Client: The target is bacterial dihydrofolate reductase.

Target sequence: MIQDQLFLVYARAANGTIGKDGGLPWHIPADLKHFKEVTMGKPMIMGRKTFESFPAPLPGRRHIVLSRDSDWQAEGAEHVMSVPEALAAAGGEETAIIGGADVFMLFEPQAKRIELTQIHADYDGDTFMDAPDPERWTEVAREDHQASGDPPAFSFITYERRS

Starting minibinder sequence: MSIKELIDEGRKLLKEVIKKIPKDVTLEEVKEIYFKAREEFVEKIKRLIGEEEFEKKRKRLLEAFKNMFGNWLYFHGLPTPSKKELN

Here is the predicted structure of the unmutated complex.
């Protein structure tokens, strides 16, 4: 079932890397600002590993953490054990799916929108995500940013699910 | 101790450091906080596994520590130094 209020948000390198050693192998200040803007005030659905990669919960955003380990709990997390339970916790609000890769795959079939940061350089990593499948997703907005010294070129791309 | 356990020690240290970062922090202040925390992390790891073992793992441990700090800043919308500025 497609959920109009559900969107994926992630950044990926040109080779598909989205993470390394529980973190990001890049620093892109504009992407940091963008992530905050698209998620602030909204519930975030994530996996346990993503939640635990933060030294502390992110301010101003609910953390709905999907884990099948019924004994897992953490300060600042709303623990859920299934996709239906996560959606119920979100309460029909506009809700960001923020990773990791397994959580993206679980929720992608129901999401209506993707907010992608495509980084136009390769990074070594241990976690990967493909670009949105063009058979299911249509690019509807794009903002290109040229390389600026340290950070490589990148683009903010909004996709909507094809009808 | 495994590399994962050593990285987890860094995560614990950063959790305490993060509690003290002011909302109006500047980029230069963030860099100062990072380098102080990195010194503490290095000292802690050397006490746990000795200098010889630390030197063998230095690159991976410091890269992970840098990425963990940057990841937190990234997701909290705080001033984030480049990788070059944190070397």
């Amino acid at each position: 079932m497609i959920q109009d209020q559900l969107f994926l948000v992630y950044a990926r390198a040109a080779n598909g890397t989205i993470g390394k050693d529980g973190g990001l192998p890049w620093h892109i200040p504009a992407d940091l600002k963008h992530f905050k803007e698209v998620t602030m005030g909204k519930p975030m659905i994530m996996g346990r590993k993503t939640f635990e990669s933060f030294p502390a919960p992110l301010p101003g955003r609910r953390h709905i953490v999907l884990s099948r380990d019924s004994d897992w709990q953490a300060e600042g997390a709303e623990h859920v054990m299934s996709v239906p339970e996560a959606l119920a916790a979100a309460g029909g609000e506009e809700t960001a799916i923020i990773g990791g890769a397994d959580v993206f795959m679980l929720f992608e079939p129901q999401a209506k929108r993707i907010e992608l940061t495509q980084i136009h350089a390769d990074y070594d990593g241990d976690t990967f995500m493909d670009a949105p499948d063009p058979e299911r997703w249509t690019e509807v907005a794009r903002e290109d940013h040229q390389a600026s010294g340290d950070p490589p070129a990148f683009s903010f791309i909004t996709y909507e699910r094809r009808s | 101790m495994s590399i994962k356990e050593l990285i987890d020690e860094g995560r614990k240290l950063l959790k305490e450091v993060i509690k003290k970062i002011p909302k109006d922090v500047t980029l230069e202040e963030v860099k100062e906080i990072y380098f102080k925390a990195r010194e503490e992390f290095v000292e802690k790891i050397k006490r746990l596994i000795g200098e010889e073992e630390f030197e063998k793992k230095r690159k991976r441990l410091l890269e992970a520590f840098k990425n963990m700090f940057g990841n937190w800043l990234y997701f909290h919308g705080l001033p984030t130094p480049s990788k070059k500025e944190l070397n």

Consultant: Nothing here is measured; all structures and effects on binding are a model's predictions.

Client: Does the first step, L to I at binder position 78, make the association less stable?

Consultant: Yes, it is predicted to be less stable. The binder's loop residue L78 has no steady target contact and the variant cannot be placed reliably, so contacts don't explain the loss.

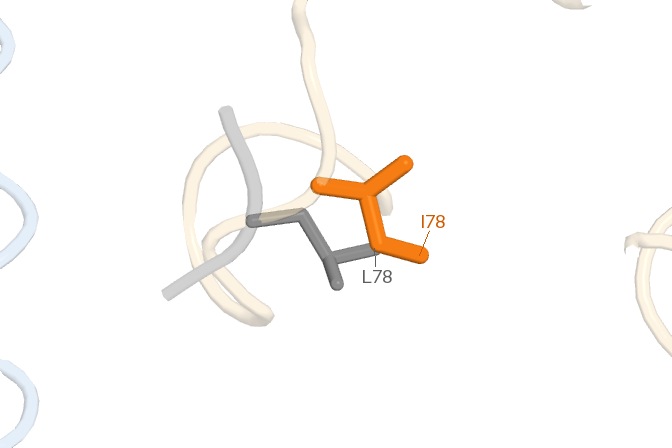
L to I at position 78, with the old side chain gray and the new orange; target residues, blue in close-ups, are too distant to appear here. Here and below, any dashes link polar atoms that lie close in one sampled model; the description keeps to bonds found in a majority of the models.

Client: Do P to S at position 81 and K to H at position 83 improve binding over the working design?

Consultant: No, predicted binding declines. Both original loop residues graze target H27, and binder K83 also brushes target D150. The new contacts are uncertain, and neither edit can be singled out.

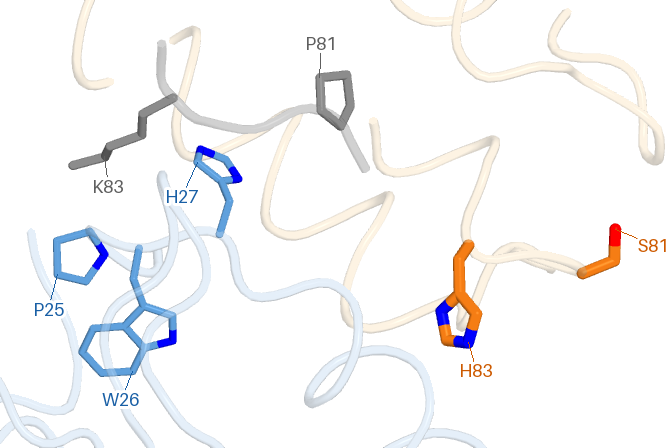
P to S at position 81 and K to H at position 83, overlaid on the earlier pose beside target P25, W26 and H27.

Client: What happens to affinity with L to W at position 78?

Consultant: Predicted affinity falls. Again there is no steady contact to lose and no dependable new pose, so the cause is unclear.

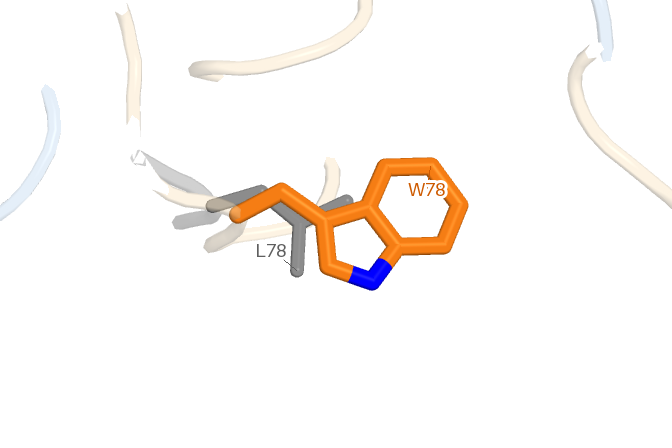
L to W at position 78, overlaid on the earlier pose, with no target residue nearby.

Client: Is complex formation favoured by K to I at position 15 with N to L at position 71?

Consultant: It is strongly disfavoured in the model. Binder K15, in helix 1, rests on target P55, while binder N71, in helix 3, grazes target L24. Losing either polar group may matter, but the variant's placement is unresolved.

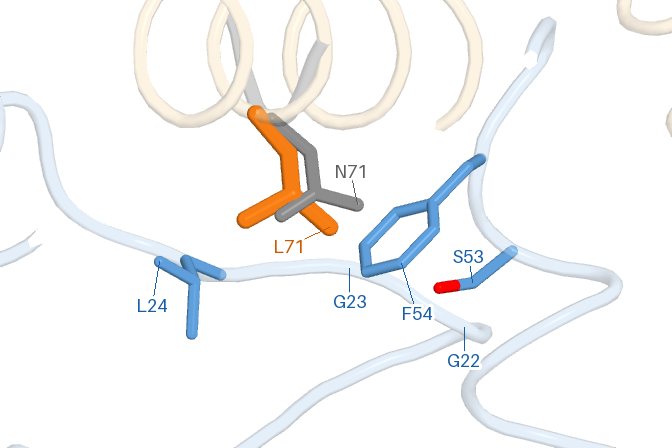
N to L at position 71, overlaid on the earlier pose near target G23, L24 and F54.

Client: Do Y to R at position 74 and L to W at position 78 weaken or strengthen the grip?

Consultant: They greatly weaken the predicted grip, leaving no clear pose. The tryptophan alone costs less, so arginine probably adds harm. Binder Y74 lies against target L32, a hydrophobic neighbour ill suited to a charge.

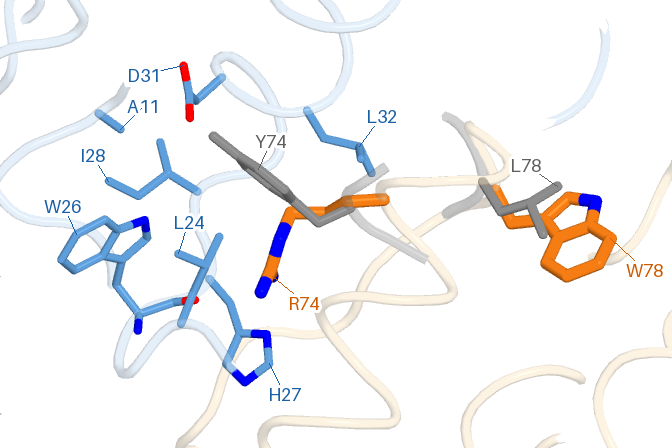
Y to R at position 74 and L to W at position 78, overlaid on the earlier pose near target H27, I28 and L32.

Client: With K to S at position 15 and Y to F at position 74, do we lose affinity?

Consultant: Yes, predicted affinity falls sharply. Serine may be too short to reach target P55, while phenylalanine removes the hydroxyl from the ring beside target L32. Neither edit is isolated, and the new contacts are unknown.

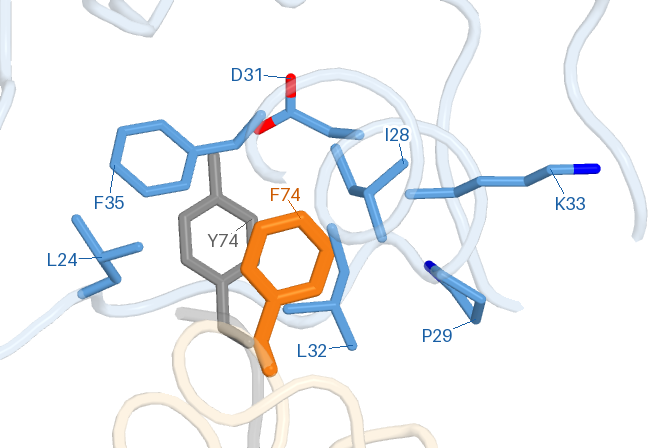
Y to F at position 74, overlaid on the earlier pose near target P29, L32 and K33.

Client: Does G to D at position 70 destabilise the association?

Consultant: Yes, severely, in the model. Binder G70 only skims target H27. A carboxylate there might lose water without finding a partner, though there is no trustworthy pose to confirm that.

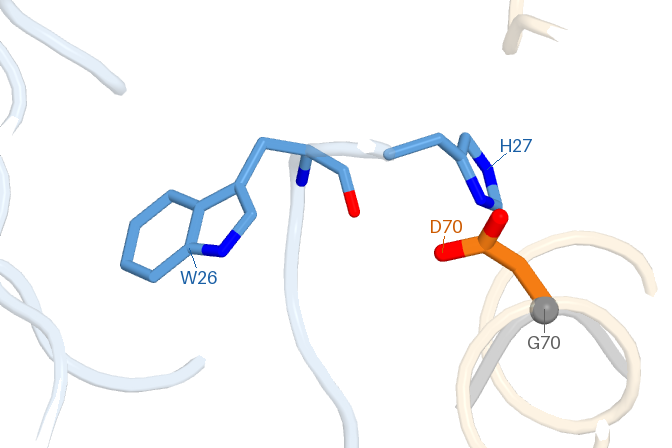
G to D at position 70, overlaid on the earlier pose beside target W26 and H27.

Client: Is binding improved by R to L at position 11 with N to L at position 71?

Consultant: No, predicted binding declines steeply. Binder R11 lightly touches target E52 and S53, and the new arrangement is uncertain. Both steps with leucine at 71 fare badly, which casts suspicion on it without isolating it.

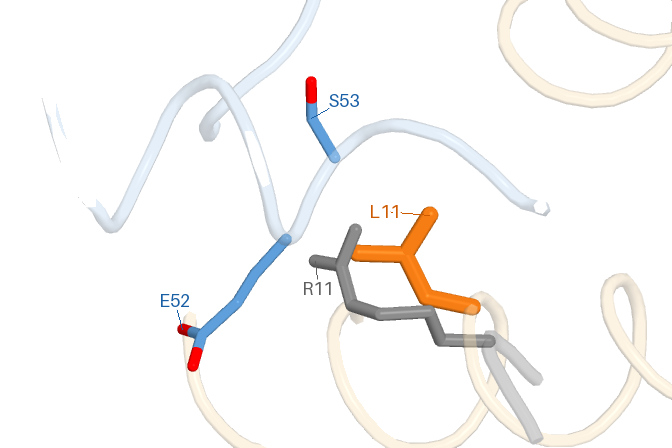
R to L at position 11, with target E52 and S53.

Client: What does H to F at position 76 do to affinity?

Consultant: Computed affinity falls, so the start remains the working design. Binder H76 hydrogen-bonds to the backbone of target P57 and leans on target L58 and P59. Phenylalanine cannot make that bond, a possible cost in this design, although its own placement is unclear.

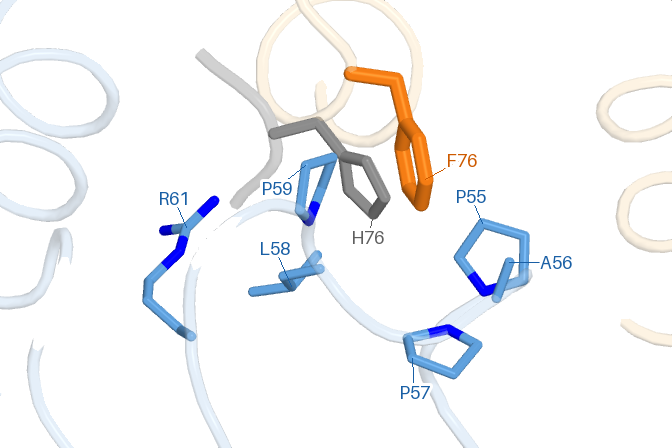
H to F at position 76, with target P57, L58 and P59.

Client: Do N to I at position 67 and K to M at position 83 favour complex formation?

Consultant: Yes, strongly, by prediction, and both enter the working design. Binder N67 only grazes target L24, P25 and H27, whereas isoleucine settles against target P25 and W26. Methionine rests on target H27, which lysine hardly reaches, and binder K4 gains contact with target D21. Nonpolar side chains seem to suit this target loop's rings, though the edits share the credit.

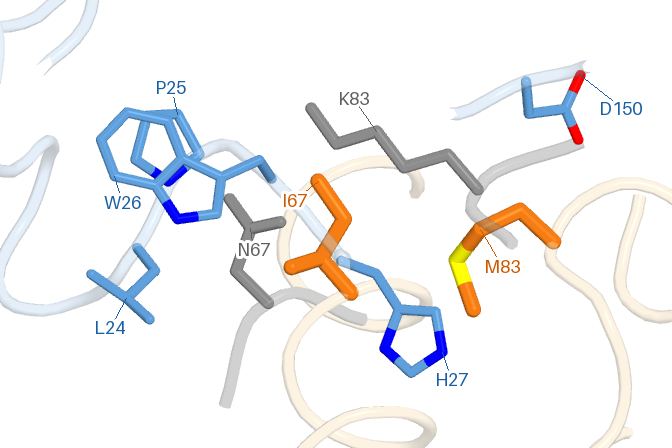
N to I at position 67 and K to M at position 83, with target P25, W26 and H27.

Client: If we make W to M at position 72 and K to E at position 84, do we lose affinity?

Consultant: No, predicted affinity is about the same, and neither edit is kept. Methionine takes over tryptophan's contact with target P55, while glutamate loses lysine's faint touch on target D150. Binder L14 and M68 gain contact with target P55 as binder K15 leaves it and binder R60 leaves target K20, perhaps an even trade.

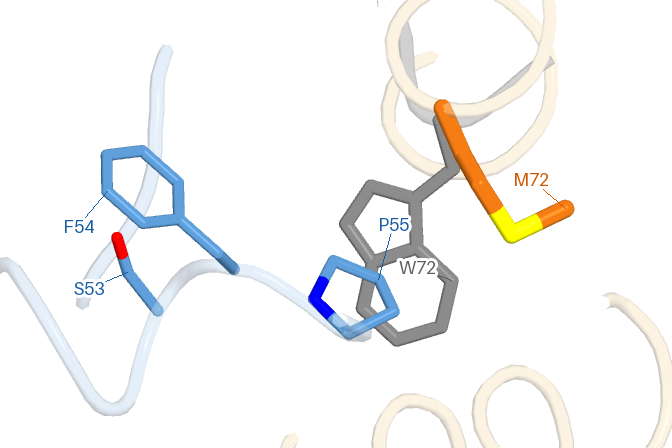
W to M at position 72, with target S53, F54 and P55.

Client: Does Y to V at position 74 make the association less stable?

Consultant: No, the modelled association becomes far more stable, and valine joins the working design. Tyrosine lies against target L32 and K33; valine sits against target P29 and L32, and binder H76 now meets target P55. A compact hydrophobic side chain probably fits this target helix better.

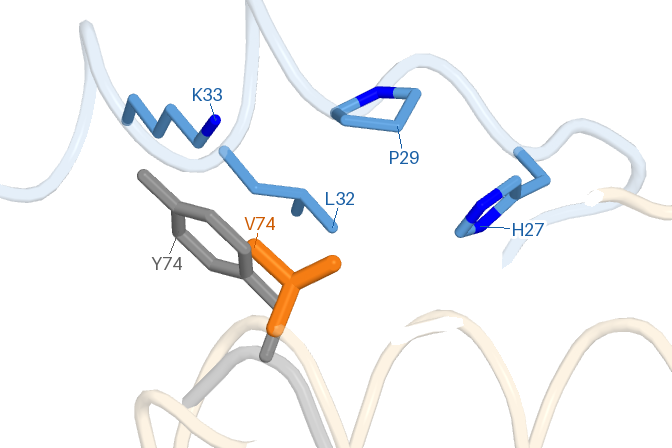
Y to V at position 74, with target P29, L32 and K33.

Client: Do W to M at position 72 and H to K at position 76 improve binding?

Consultant: Yes, predicted binding improves, and both are carried forward. Both positions still touch target P55. Position 72 gives up target F54, while binder F75 gains target P55. Flexible chains may fit around that proline more easily. The earlier step with this methionine is neutral, hinting at a role for lysine, but the backgrounds differ.

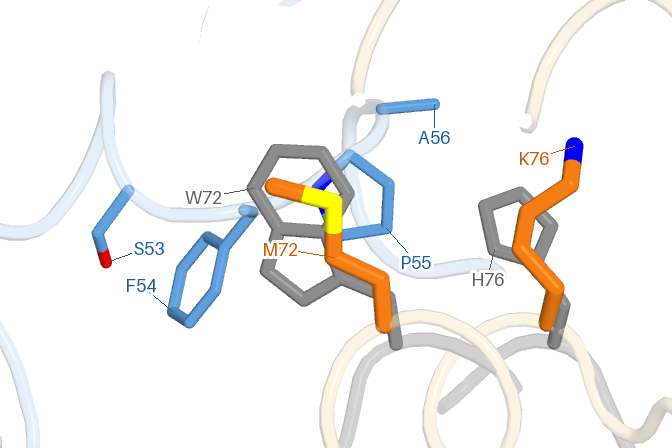
W to M at position 72 and H to K at position 76, with target F54 and P55.

Client: What happens to affinity with F to V at position 75?

Consultant: Predicted affinity holds steady, and phenylalanine stays. Its ring touches target L32, F35, F54, P55 and L58, whereas valine reaches only P55. The contacts don't explain why that costs so little.

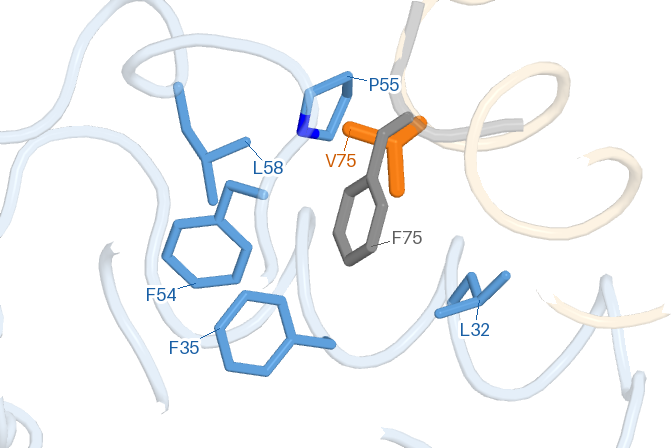
F to V at position 75, with target L32, F35, F54, P55 and L58.

Client: Is complex formation favoured by K to E at position 4 with I to N at position 67?

Consultant: It is disfavoured in the model, so both are dropped. Glutamate keeps lysine's contact with target D21 and adds a salt bridge to target K49. Asparagine still meets target W26, but trades packing against target P25 for a hydrogen bond to its backbone. These polar links may not repay the lost hydrophobic contact, though either edit could be responsible.

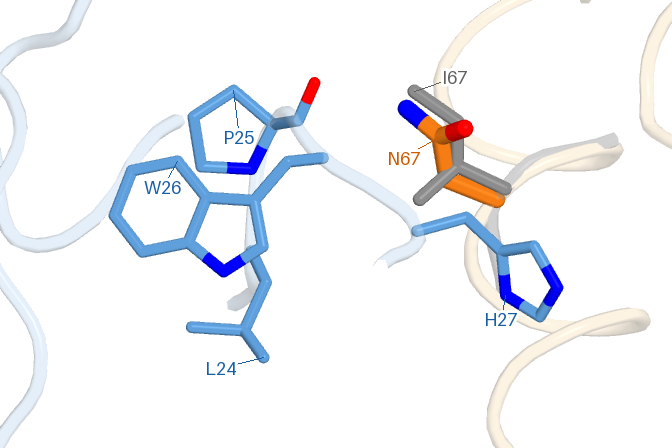
I to N at position 67, with target P25 and W26.

Client: Do G to L at position 70 and K to V at position 76 weaken or strengthen the grip?

Consultant: Neither; the predicted grip is essentially unchanged, and the working design stands. Leucine rests on target H27, which glycine only skims, and valine keeps lysine's contact with target P55. Binder V74 loses target P29, possibly offsetting the gain. Since leucine fits, aspartate's earlier trouble may reflect charge more than size.

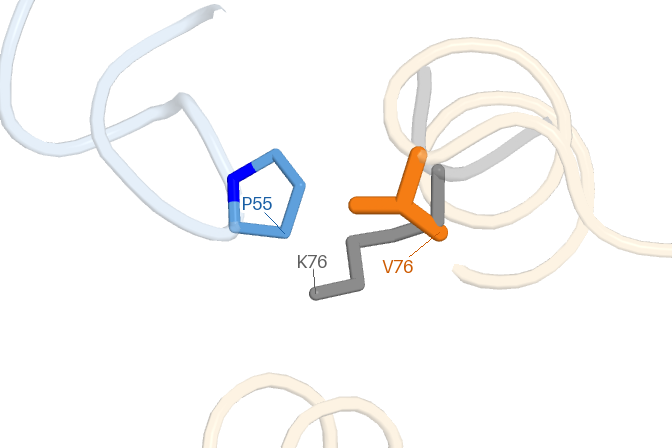
K to V at position 76, with target P55.

Client: Which design ranks best overall?

Consultant: The one with I67, M72, V74, K76 and M83, which has a confidently modelled interface and is predicted to bind far better than the start: MSIKELIDEGRKLLKEVIKKIPKDVTLEEVKEIYFKAREEFVEKIKRLIGEEEFEKKRKRLLEAFKIMFGNMLVFKGLPTPSMKELN

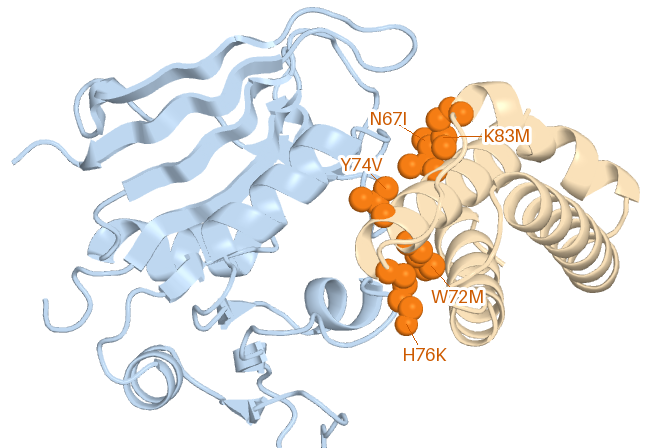
The final complex, with the target pale blue, the binder pale orange and side chains that differ from the start as orange spheres.

Client: What does this target want from a binder?

Consultant: The predictions favour a largely hydrophobic face on binder helix 3. The clearest case is compact valine at 74, against target P29 and L32. Nonpolar side chains at 67 and loop position 83 are favoured together, covering target P25, W26 and H27. So are flexible binder M72 and K76 around target P55, while position 75 accepts phenylalanine or valine.

Polar contacts complete the interface. Binder N71 hydrogen-bonds to target H27 and the W26 backbone. Binder R11 bonds to the target backbone at D21 and G22, binder K15 does so at E52, and binder R60 forms a salt bridge with target D21.

The predictions argue against aspartate at 70, isoleucine or tryptophan at 78 and phenylalanine at 76, at least in the starting design. On the weaker evidence of paired edits, they also discourage arginine at 74 and replacing binder R11, K15 or N71.